# Antibody substitutions at the surface of Csn3

The target is COP9 signalosome complex subunit 3 (Csn3) from Dictyostelium discoideum, and the sequence used may cover just one domain. Its binding site is mostly helical, with a short loop, and mixes nonpolar side chains with several lysines. The binder is an antibody Fv.

Target sequence: AFKKYKKAIEAFKFVITAPASALSAITVEAYKKYLIVYLIQFGSVQHFPKCTPAVVQRNIKSHCKPYTEFVQSFSNGNINDIMNKASSGAEFFQKDSNWGLVKLSIKSTYRRNIKKLTQTFMTLSINDIAEKVSLPKAKAEQFVLKMIEEGEIFATINQKDGMVTFDECFE

Starting Fv: VH: EVQLVQSGAEVKKPGESLKISCKGSGYSFTDYWLGWVRQMPGKGLDWIGIIAPGDSDTYYSPSFQGQVTMSVDKSITTAYLQWNSLKASDTAMYYCARLDELDMGYFDYWGQGTLVTVSS VL: DIQMTQSPSSLSASVGDRVTITCRASQGIRNWLAWYQQKPEKAPKSLIYDASSLQSGVPSRFSGSGSGTDFTLTISSLQPEDFATYYCQQYAEGPLTFGQGTKLEIK

The two are predicted to dock like this:
Amino acid sequence: AFKKYKKAIEAFKFVITAPASALSAITVEAYKKYLIVYLIQFGSVQHFPKCTPAVVQRNIKSHCKPYTEFVQSFSNGNINDIMNKASSGAEFFQKDSNWGLVKLSIKSTYRRNIKKLTQTFMTLSINDIAEKVSLPKAKAEQFVLKMIEEGEIFATINQKDGMVTFDECFE
Amino acid sequence: EVQLVQSGAEVKKPGESLKISCKGSGYSFTDYWLGWVRQMPGKGLDWIGIIAPGDSDTYYSPSFQGQVTMSVDKSITTAYLQWNSLKASDTAMYYCARLDELDMGYFDYWGQGTLVTVSS
Amino acid sequence: DIQMTQSPSSLSASVGDRVTITCRASQGIRNWLAWYQQKPEKAPKSLIYDASSLQSGVPSRFSGSGSGTDFTLTISSLQPEDFATYYCQQYAEGPLTFGQGTKLEIK
Repeated sequence: AFKKYKKAIEAFKFVITAPASALSAITVEAYKKYLIVYLIQFGSVQHFPKCTPAVVQRNIKSHCKPYTEFVQSFSNGNINDIMNKASSGAEFFQKDSNWGLVKLSIKSTYRRNIKKLTQTFMTLSINDIAEKVSLPKAKAEQFVLKMIEEGEIFATINQKDGMVTFDECFE
Repeated sequence: EVQLVQSGAEVKKPGESLKISCKGSGYSFTDYWLGWVRQMPGKGLDWIGIIAPGDSDTYYSPSFQGQVTMSVDKSITTAYLQWNSLKASDTAMYYCARLDELDMGYFDYWGQGTLVTVSS
Repeated sequence: DIQMTQSPSSLSASVGDRVTITCRASQGIRNWLAWYQQKPEKAPKSLIYDASSLQSGVPSRFSGSGSGTDFTLTISSLQPEDFATYYCQQYAEGPLTFGQGTKLEIK
């Protein structure tokens, strides 16, 4: 797996797990970013790092409600719910300068869903991919092209009929 | 408050080059795609293309491919639309516009427009 | 390319009237459609996205409906400030395309 956020996650864990008698603003900010970046990196939710102080666990959810609701929407798996939670919390995420991270977590979910299709199907049209991942066809094509360019998936697009043939990675 | 502030009106002759600008403020510039739209005098709206400021990915309308160049300078949160050789038919109002919150393909904030007049 | 056809091209209506503008796509676009308002000498303003979702700050007298190929923008009680040209735009496929516009004049 591509590990570009692991150092950031460990830095956030260090702040969150530091011994504390009270919840600090620095800990709240680290937790907000931790939730989103963990989701981007691993595609799953981990609410608290191991060894998180009890005072943090007890008090932090009320300060981070839009974030915890957003990441929880991934557990239920409905992309429409995820998009709705992102949109309803957008003002809070923008005020915190975290909207970019939220958008990356949604983008990584679409990429994971497209990658799952490569494991299930040998060929699909761009339109089929778009329908299966609930995107406009133009957007689905942008994702597929970018994922091929970056080596995330191995596929050939037939421009004449819009069919995408998925290749297995040779190694 | 999201703002897109465009450079001022231009009067040019055919064959001249031109670079117009669009400065974004009030939001994280690299988090949103930015688009360009042309409006010829008395006419409707024509999509020129969209550009992602973070990695400079571009998608042009076929009608404009090779006719203009989109670029960004993210250090000053500014996008550009550039012609190497203007034609009289390039006379129009040019808008920059930010793509929607989730980059799906509609424009939520628009610049005030730059009038480009190309005449002999 | 997906062609977007608006009707009517222009209309006149009185304050208080219910106004309906239609937009037809040349092929199915599901709900990937937006509506814009452009007042004379001003930039367009986003009104509706995803066919029926009202943009923040837009008065509730504006509404959108439809899916597939046929879409409608409705102004339930026309106000003097609604004098403008209205455009639909599809974002289902590239190139992104706009309708030709509907000019609304207030009597």

The prefixes H: and L: mark the binder's heavy and light chains, and residues without a prefix belong to the target. Numbering runs sequentially along each chain rather than following an antibody scheme. All structures and effects on binding are computed predictions, not measurements. Each trial is compared with the parent sequence, meaning the best design so far.

## Trial 1: H:Y32I

H:Tyr32, in CDR-H1, rests against Trp99 and hydrogen-bonds to it. If isoleucine takes its place, is the complex predicted to be more or less stable?

Much less stable, and the parent sequence stays. The variant cannot be placed on the target with confidence. Isoleucine has neither the ring nor the hydroxyl of tyrosine, so it probably gives up both ways of holding Trp99.

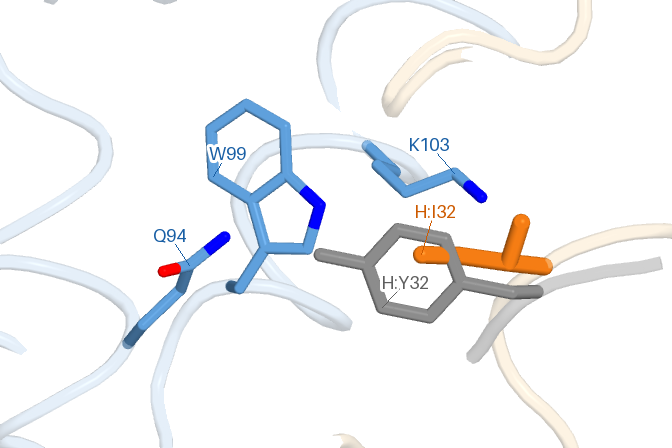
H:Y32I beside Gln94, Trp99 and Lys103, with the old side chain gray, the new one orange and target residues blue. In every panel, a dashed line is a polar contact in that particular model; a bond that most other predictions lack is treated as absent in the text.

## Trial 2: H:L102F

H:Leu102, in CDR-H3, lies against Met83 and Trp99. What is the binding verdict on phenylalanine here?

Favorable: predicted binding is much stronger, and the variant becomes the parent sequence. The ring keeps both partners and also reaches Ala86 and Ile106, suggesting that it fills a nonpolar patch more completely than leucine does. Elsewhere, H:Glu101 trades its hydrogen bond to Gln94 for one to Ser87, and L:Trp32 gains contact with Ser134.

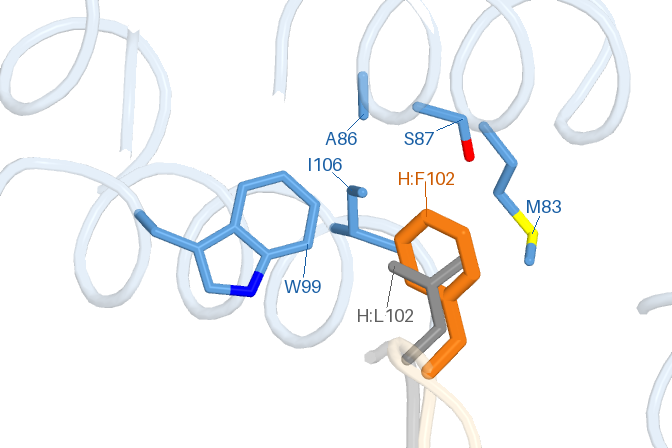
H:L102F with Met83, Ala86, Ser87, Trp99 and Ile106.

## Trial 3: H:D103N

H:Asp103, in CDR-H3, forms a salt bridge with Lys103 and a backbone hydrogen bond to Lys139. Is binding expected to be tighter or looser with asparagine?

Far looser, so aspartate stays. No reliable bound structure emerges. Asparagine is nearly the same size but neutral, which points to the negative charge as what matters beside these lysines.

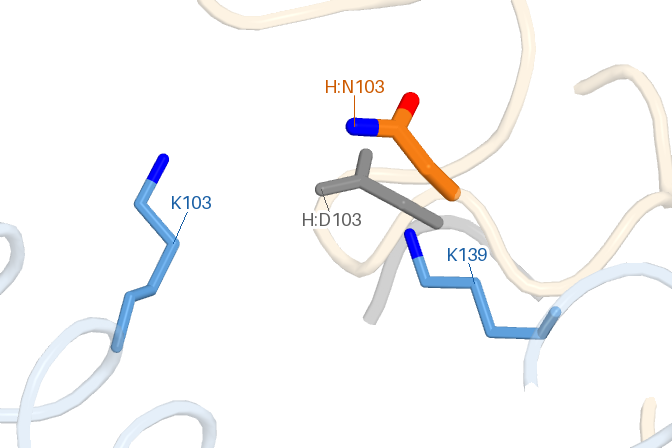
H:D103N with Lys103 and Lys139.

## Trial 4: H:Y59S

H:Tyr59, in CDR-H2, leans on Gln142. Is the serine variant predicted to bind worse than the parent sequence?

No, they are comparable, and the parent sequence is kept. Serine makes no consistent contact with the target, while H:Asp31 picks up packing against Gly100. Contact between the tyrosine and Gln142 apparently contributes little.

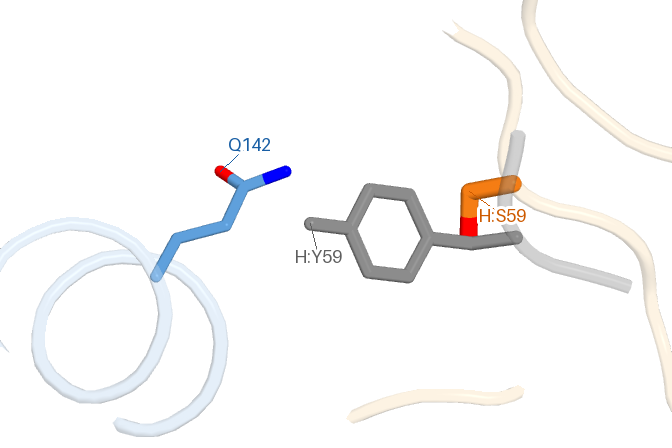
H:Y59S with Gln142.

## Trial 5: H:F102T

H:Phe102 sits against Met83, Ala86, Trp99 and Ile106. With threonine there, would the modelled complex be more or less stable?

Far less stable, so phenylalanine remains. The prediction finds no convincing placement for the antibody. Threonine is small and partly polar, and the order of phenylalanine over leucine, with threonine also far behind, fits a patch that rewards a large nonpolar surface.

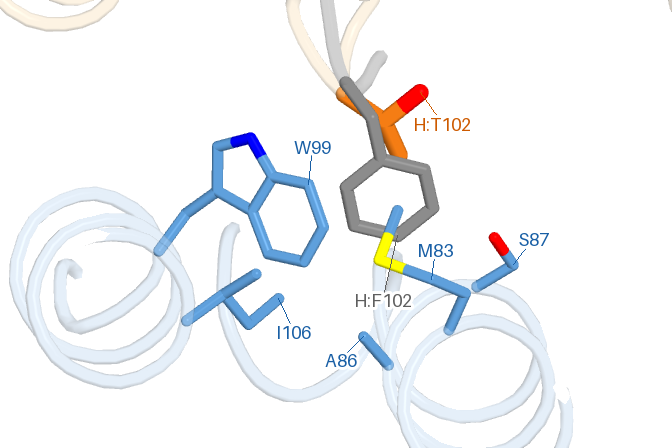
H:F102T with Met83, Ala86, Ser87, Trp99 and Ile106.

## Trial 6: L:E93S

In the parent sequence, L:Glu93 of CDR-L3 lies along Lys137. What is the verdict on shortening it to serine?

Indifferent: predicted binding shows no real change, and the substitution is not adopted. Serine only grazes Lys137 and Ala138. H:Met104 loses contact with Met83, as does L:Trp32 with Ser134. The packing supplied by glutamate seems dispensable.

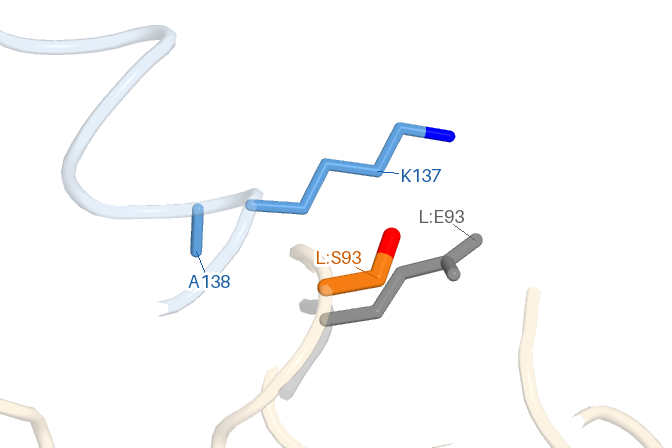
L:E93S with Lys137 and Ala138.

## Trial 7: L:E93W

The same L:Glu93, resting on Lys137, now becomes tryptophan. Tighter or looser binding in the prediction?

Looser, and the parent sequence stands. Tryptophan still contacts Lys137, and L:Tyr91 gains contact with Pro136, so the contacts do not explain the decline. A bulky, uncharged ring may simply be a poor fit beside this lysine.

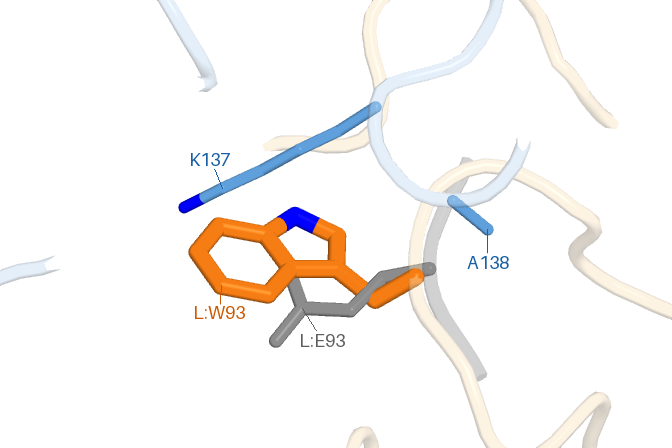
L:E93W with Lys137 and Ala138.

## Trial 8: L:E93D

Aspartate keeps the charge of L:Glu93 next to Lys137, on a side chain one carbon shorter. Is this variant expected to bind worse than the parent sequence?

No, it is slightly better, and it is carried forward. L:Asp93 both lies against Lys137 and forms a salt bridge with it, although L:Trp32 loses contact with Ser134. The shorter chain may position the carboxylate better. Since serine does about as well as glutamate, this charge pair looks like a modest bonus.

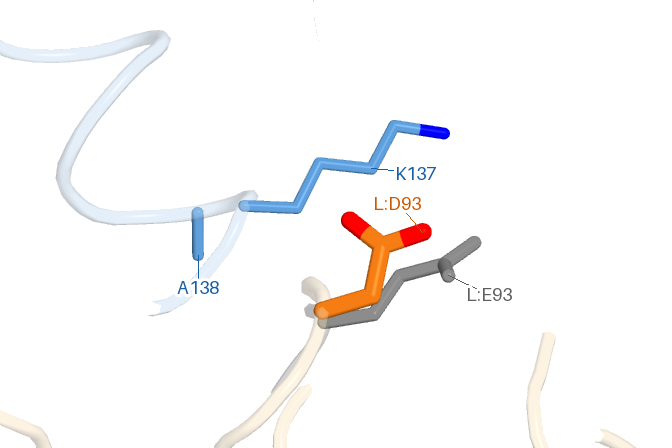
L:E93D with Lys137 and Ala138.

## Trial 9: L:A92V + L:G94L

In CDR-L3, the backbone of L:Ala92 hydrogen-bonds to the backbone of Lys137 and Ala138, while L:Gly94 just brushes Ala138. If valine and leucine replace them, respectively, is the computed complex more or less stable?

More stable, and both enter the parent sequence. L:Val92 preserves the backbone pairing, and L:Leu94 lightly touches Ala138 and Gln142. L:Arg30 now meets Glu131, and L:Trp32 regains Ser134. The salt bridge from H:Asp57 to Lys146 is lost, as is the packing of L:Asp93 against Lys137, though that pair's salt bridge remains.

Replacing a flexible glycine and adding a branched residue may steady the loop, but neither substitution can be credited alone.

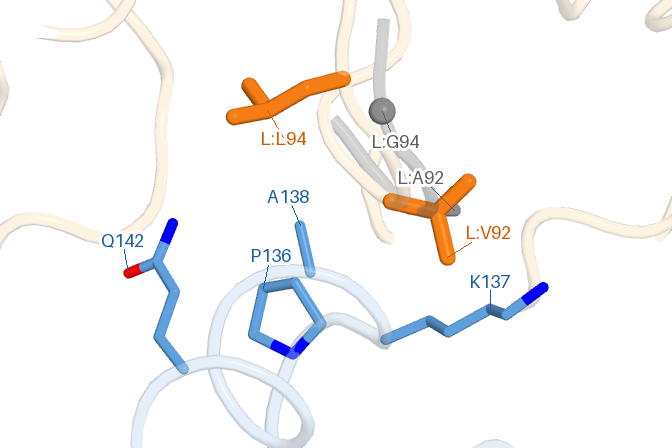
L:A92V + L:G94L with Pro136, Lys137, Ala138 and Gln142.

## Trial 10: H:E101L + L:D93Q

H:Glu101, in CDR-H3, hydrogen-bonds to Ser87, rests on Trp99 and bonds through its backbone to Lys103. L:Asp93 pairs with the charge of Lys137. What is the verdict on leucine at the first position and glutamine at the second?

Unfavorable: predicted binding is much weaker, and neither is kept. H:Leu101 contacts Ala90 and Trp99 without the old hydrogen bonds, and L:Gln93 touches Lys137 without a salt bridge. H:Tyr32 also loses its hold on Trp99. The backbone bond to Lys139 shifts from H:Asp103 to H:Phe102, and L:Arg30 gains hydrogen bonds to Ser134 and the Glu131 backbone.

The disturbance around Trp99 and Lys103 is a plausible cause, though the trial cannot divide the loss between the substitutions.

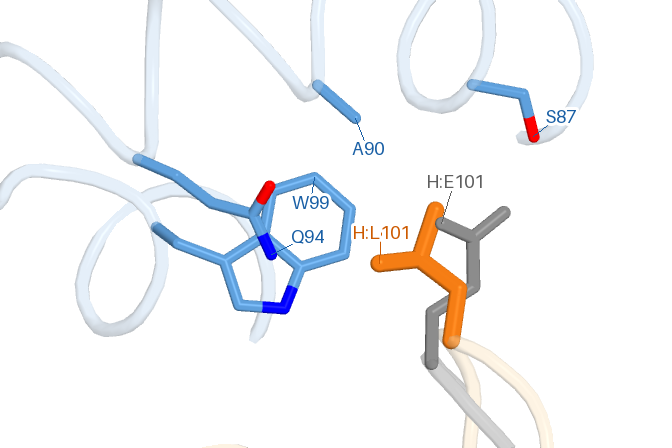
H:E101L with Ser87, Ala90, Gln94 and Trp99.

## Trial 11: H:E101Y + L:V92M

Tyrosine replaces H:Glu101, which contacts Ser87, Trp99 and Lys103. Methionine replaces L:Val92, whose backbone pairs with Lys137 and Ala138. Is the variant predicted to bind worse than the parent sequence?

No, the two are comparable, and the parent sequence stays. H:Tyr101 lies against Ser87, Ala90 and Trp99 and retains the backbone bond to Lys103. L:Met92 keeps the backbone pairing and adds packing against Lys137. H:Asp55 and H:Asp57 form salt bridges with Lys146, and H:Phe102 reaches Ser87, while H:Tyr32 loses a hydrogen bond to Gln94. The added contacts bring no net benefit, perhaps because they are weak or because the substitutions offset each other.

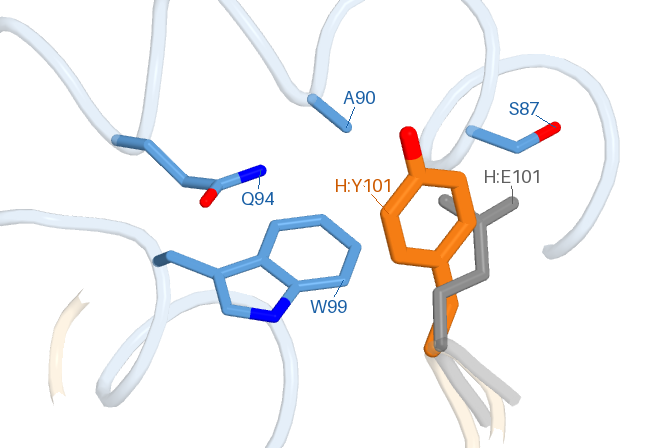
H:E101Y with Ser87, Ala90, Gln94 and Trp99.

## Trial 12: H:A52Y + H:E101F

H:Ala52, in CDR-H2, has no lasting contact with the target and becomes tyrosine. H:Glu101, still engaging Ser87, Trp99 and Lys103, becomes phenylalanine. Is modelled binding tighter or looser?

Tighter, and both join the parent sequence. H:Phe101 settles against Trp99, Val102 and Lys103 and keeps the backbone bond to Lys103. H:Tyr52 only skims Lys103 and Lys107. H:Asp31 loses contact with Trp99, and H:Tyr32 loses its hydrogen bond to Gln94.

Leucine and tyrosine at H:101 both reach toward Ala90, whereas phenylalanine reaches Val102, where a ring without a hydroxyl may fit better. H:Tyr52 could also contribute, since neither substitution is tested alone.

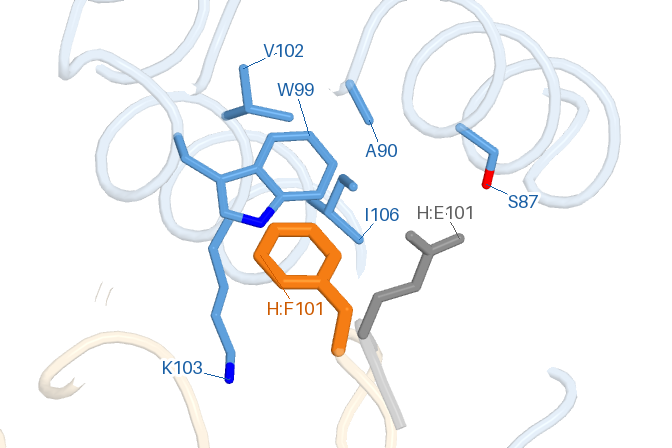
H:E101F with Ser87, Ala90, Trp99, Val102, Lys103 and Ile106.

## Trial 13: H:S28F

H:Ser28, in CDR-H1, makes no regular contact with the target. If phenylalanine goes in, is the predicted complex more or less stable?

Probably less stable, so serine stays. The ring reaches Gln94 and Ser97, H:Asp103 gains a salt bridge with Lys107, and L:Asp93 regains packing against Lys137. These gains do not account for the result. The polar surface at Gln94 and Ser97 may offer a nonpolar ring little reward.

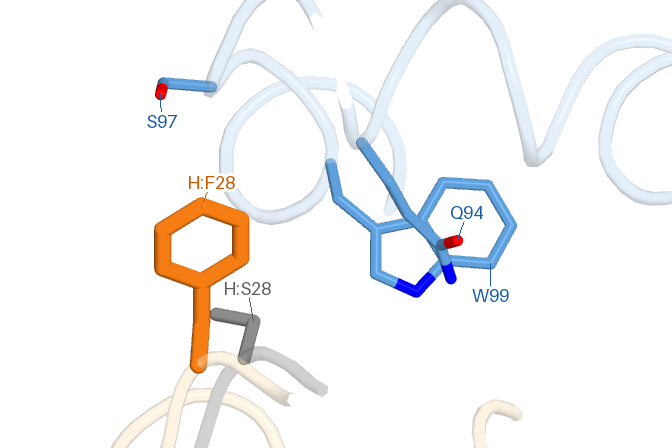
H:S28F with Gln94, Ser97 and Trp99.

## Trial 14: H:F101I + L:R30I

H:Phe101 lies against Trp99, Val102 and Lys103, and L:Arg30, in CDR-L1, rests on Glu131. With isoleucine at both positions, is predicted binding worse than that of the parent sequence?

Yes, far worse, and neither is adopted. The modelled arrangement is too uncertain to assign contacts. Isoleucine, which branches close to the backbone, may be unable to stand in for the flat ring at H:101, but losing the arginine could matter too.

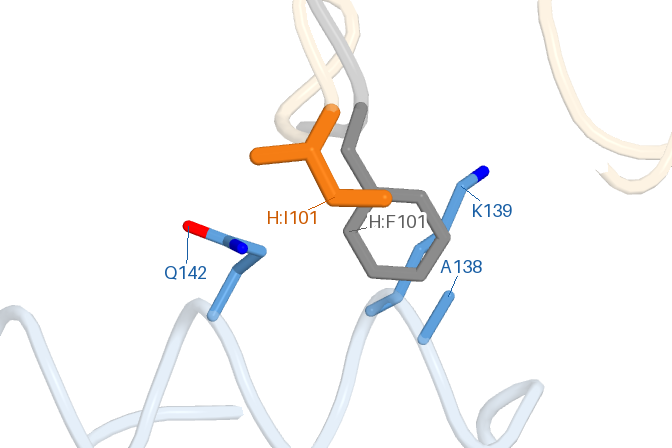
H:F101I, with the old binder laid onto the new pose and Ala138, Lys139 and Gln142 drawn.

## The best design and what the target favors

The best design comes from trial 12 and is predicted to bind far better than the starting Fv, with a confidently modelled interface. It carries H:A52Y + H:E101F + H:L102F + L:A92V + L:E93D + L:G94L.

Final Fv: VH: EVQLVQSGAEVKKPGESLKISCKGSGYSFTDYWLGWVRQMPGKGLDWIGIIYPGDSDTYYSPSFQGQVTMSVDKSITTAYLQWNSLKASDTAMYYCARLDFFDMGYFDYWGQGTLVTVSS VL: DIQMTQSPSSLSASVGDRVTITCRASQGIRNWLAWYQQKPEKAPKSLIYDASSLQSGVPSRFSGSGSGTDFTLTISSLQPEDFATYYCQQYVDLPLTFGQGTKLEIK

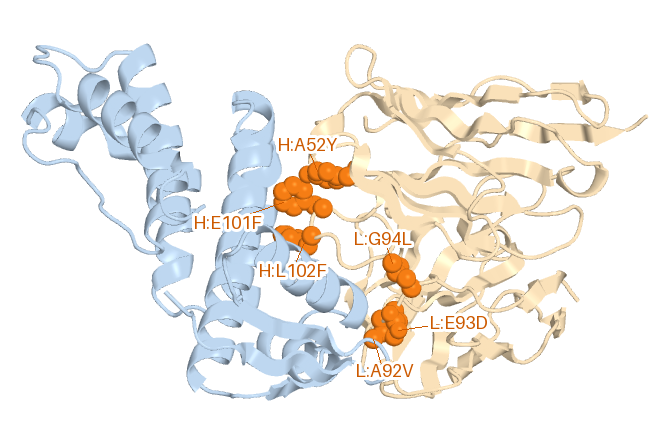
The whole final complex, with the target pale blue, the binder pale orange and side chains that differ from the start as orange spheres.

The predictions favor an aromatic core with a negative charge beside it. The clearest preferences are phenylalanine at H:102 against Met83, Ala86 and Ile106, tyrosine at H:32 against Trp99, and aspartate at H:103 paired with Lys103. Phenylalanine at H:101, against Trp99 and Val102, is favored in combination with tyrosine at H:52.

On the light chain, the favored design keeps the backbone of L:92 paired with Lys137 and Ala138, with valine there and leucine at L:94 as a pair. Aspartate at L:93 adds a slight predicted advantage beside Lys137. H:59 is more forgiving and tolerates serine.

The predictions argue against neutralizing H:Asp103, replacing the core rings with smaller branched side chains, and adding a bulky ring at L:93 or, probably, H:28. Extra contacts alone are no assurance of stronger predicted binding.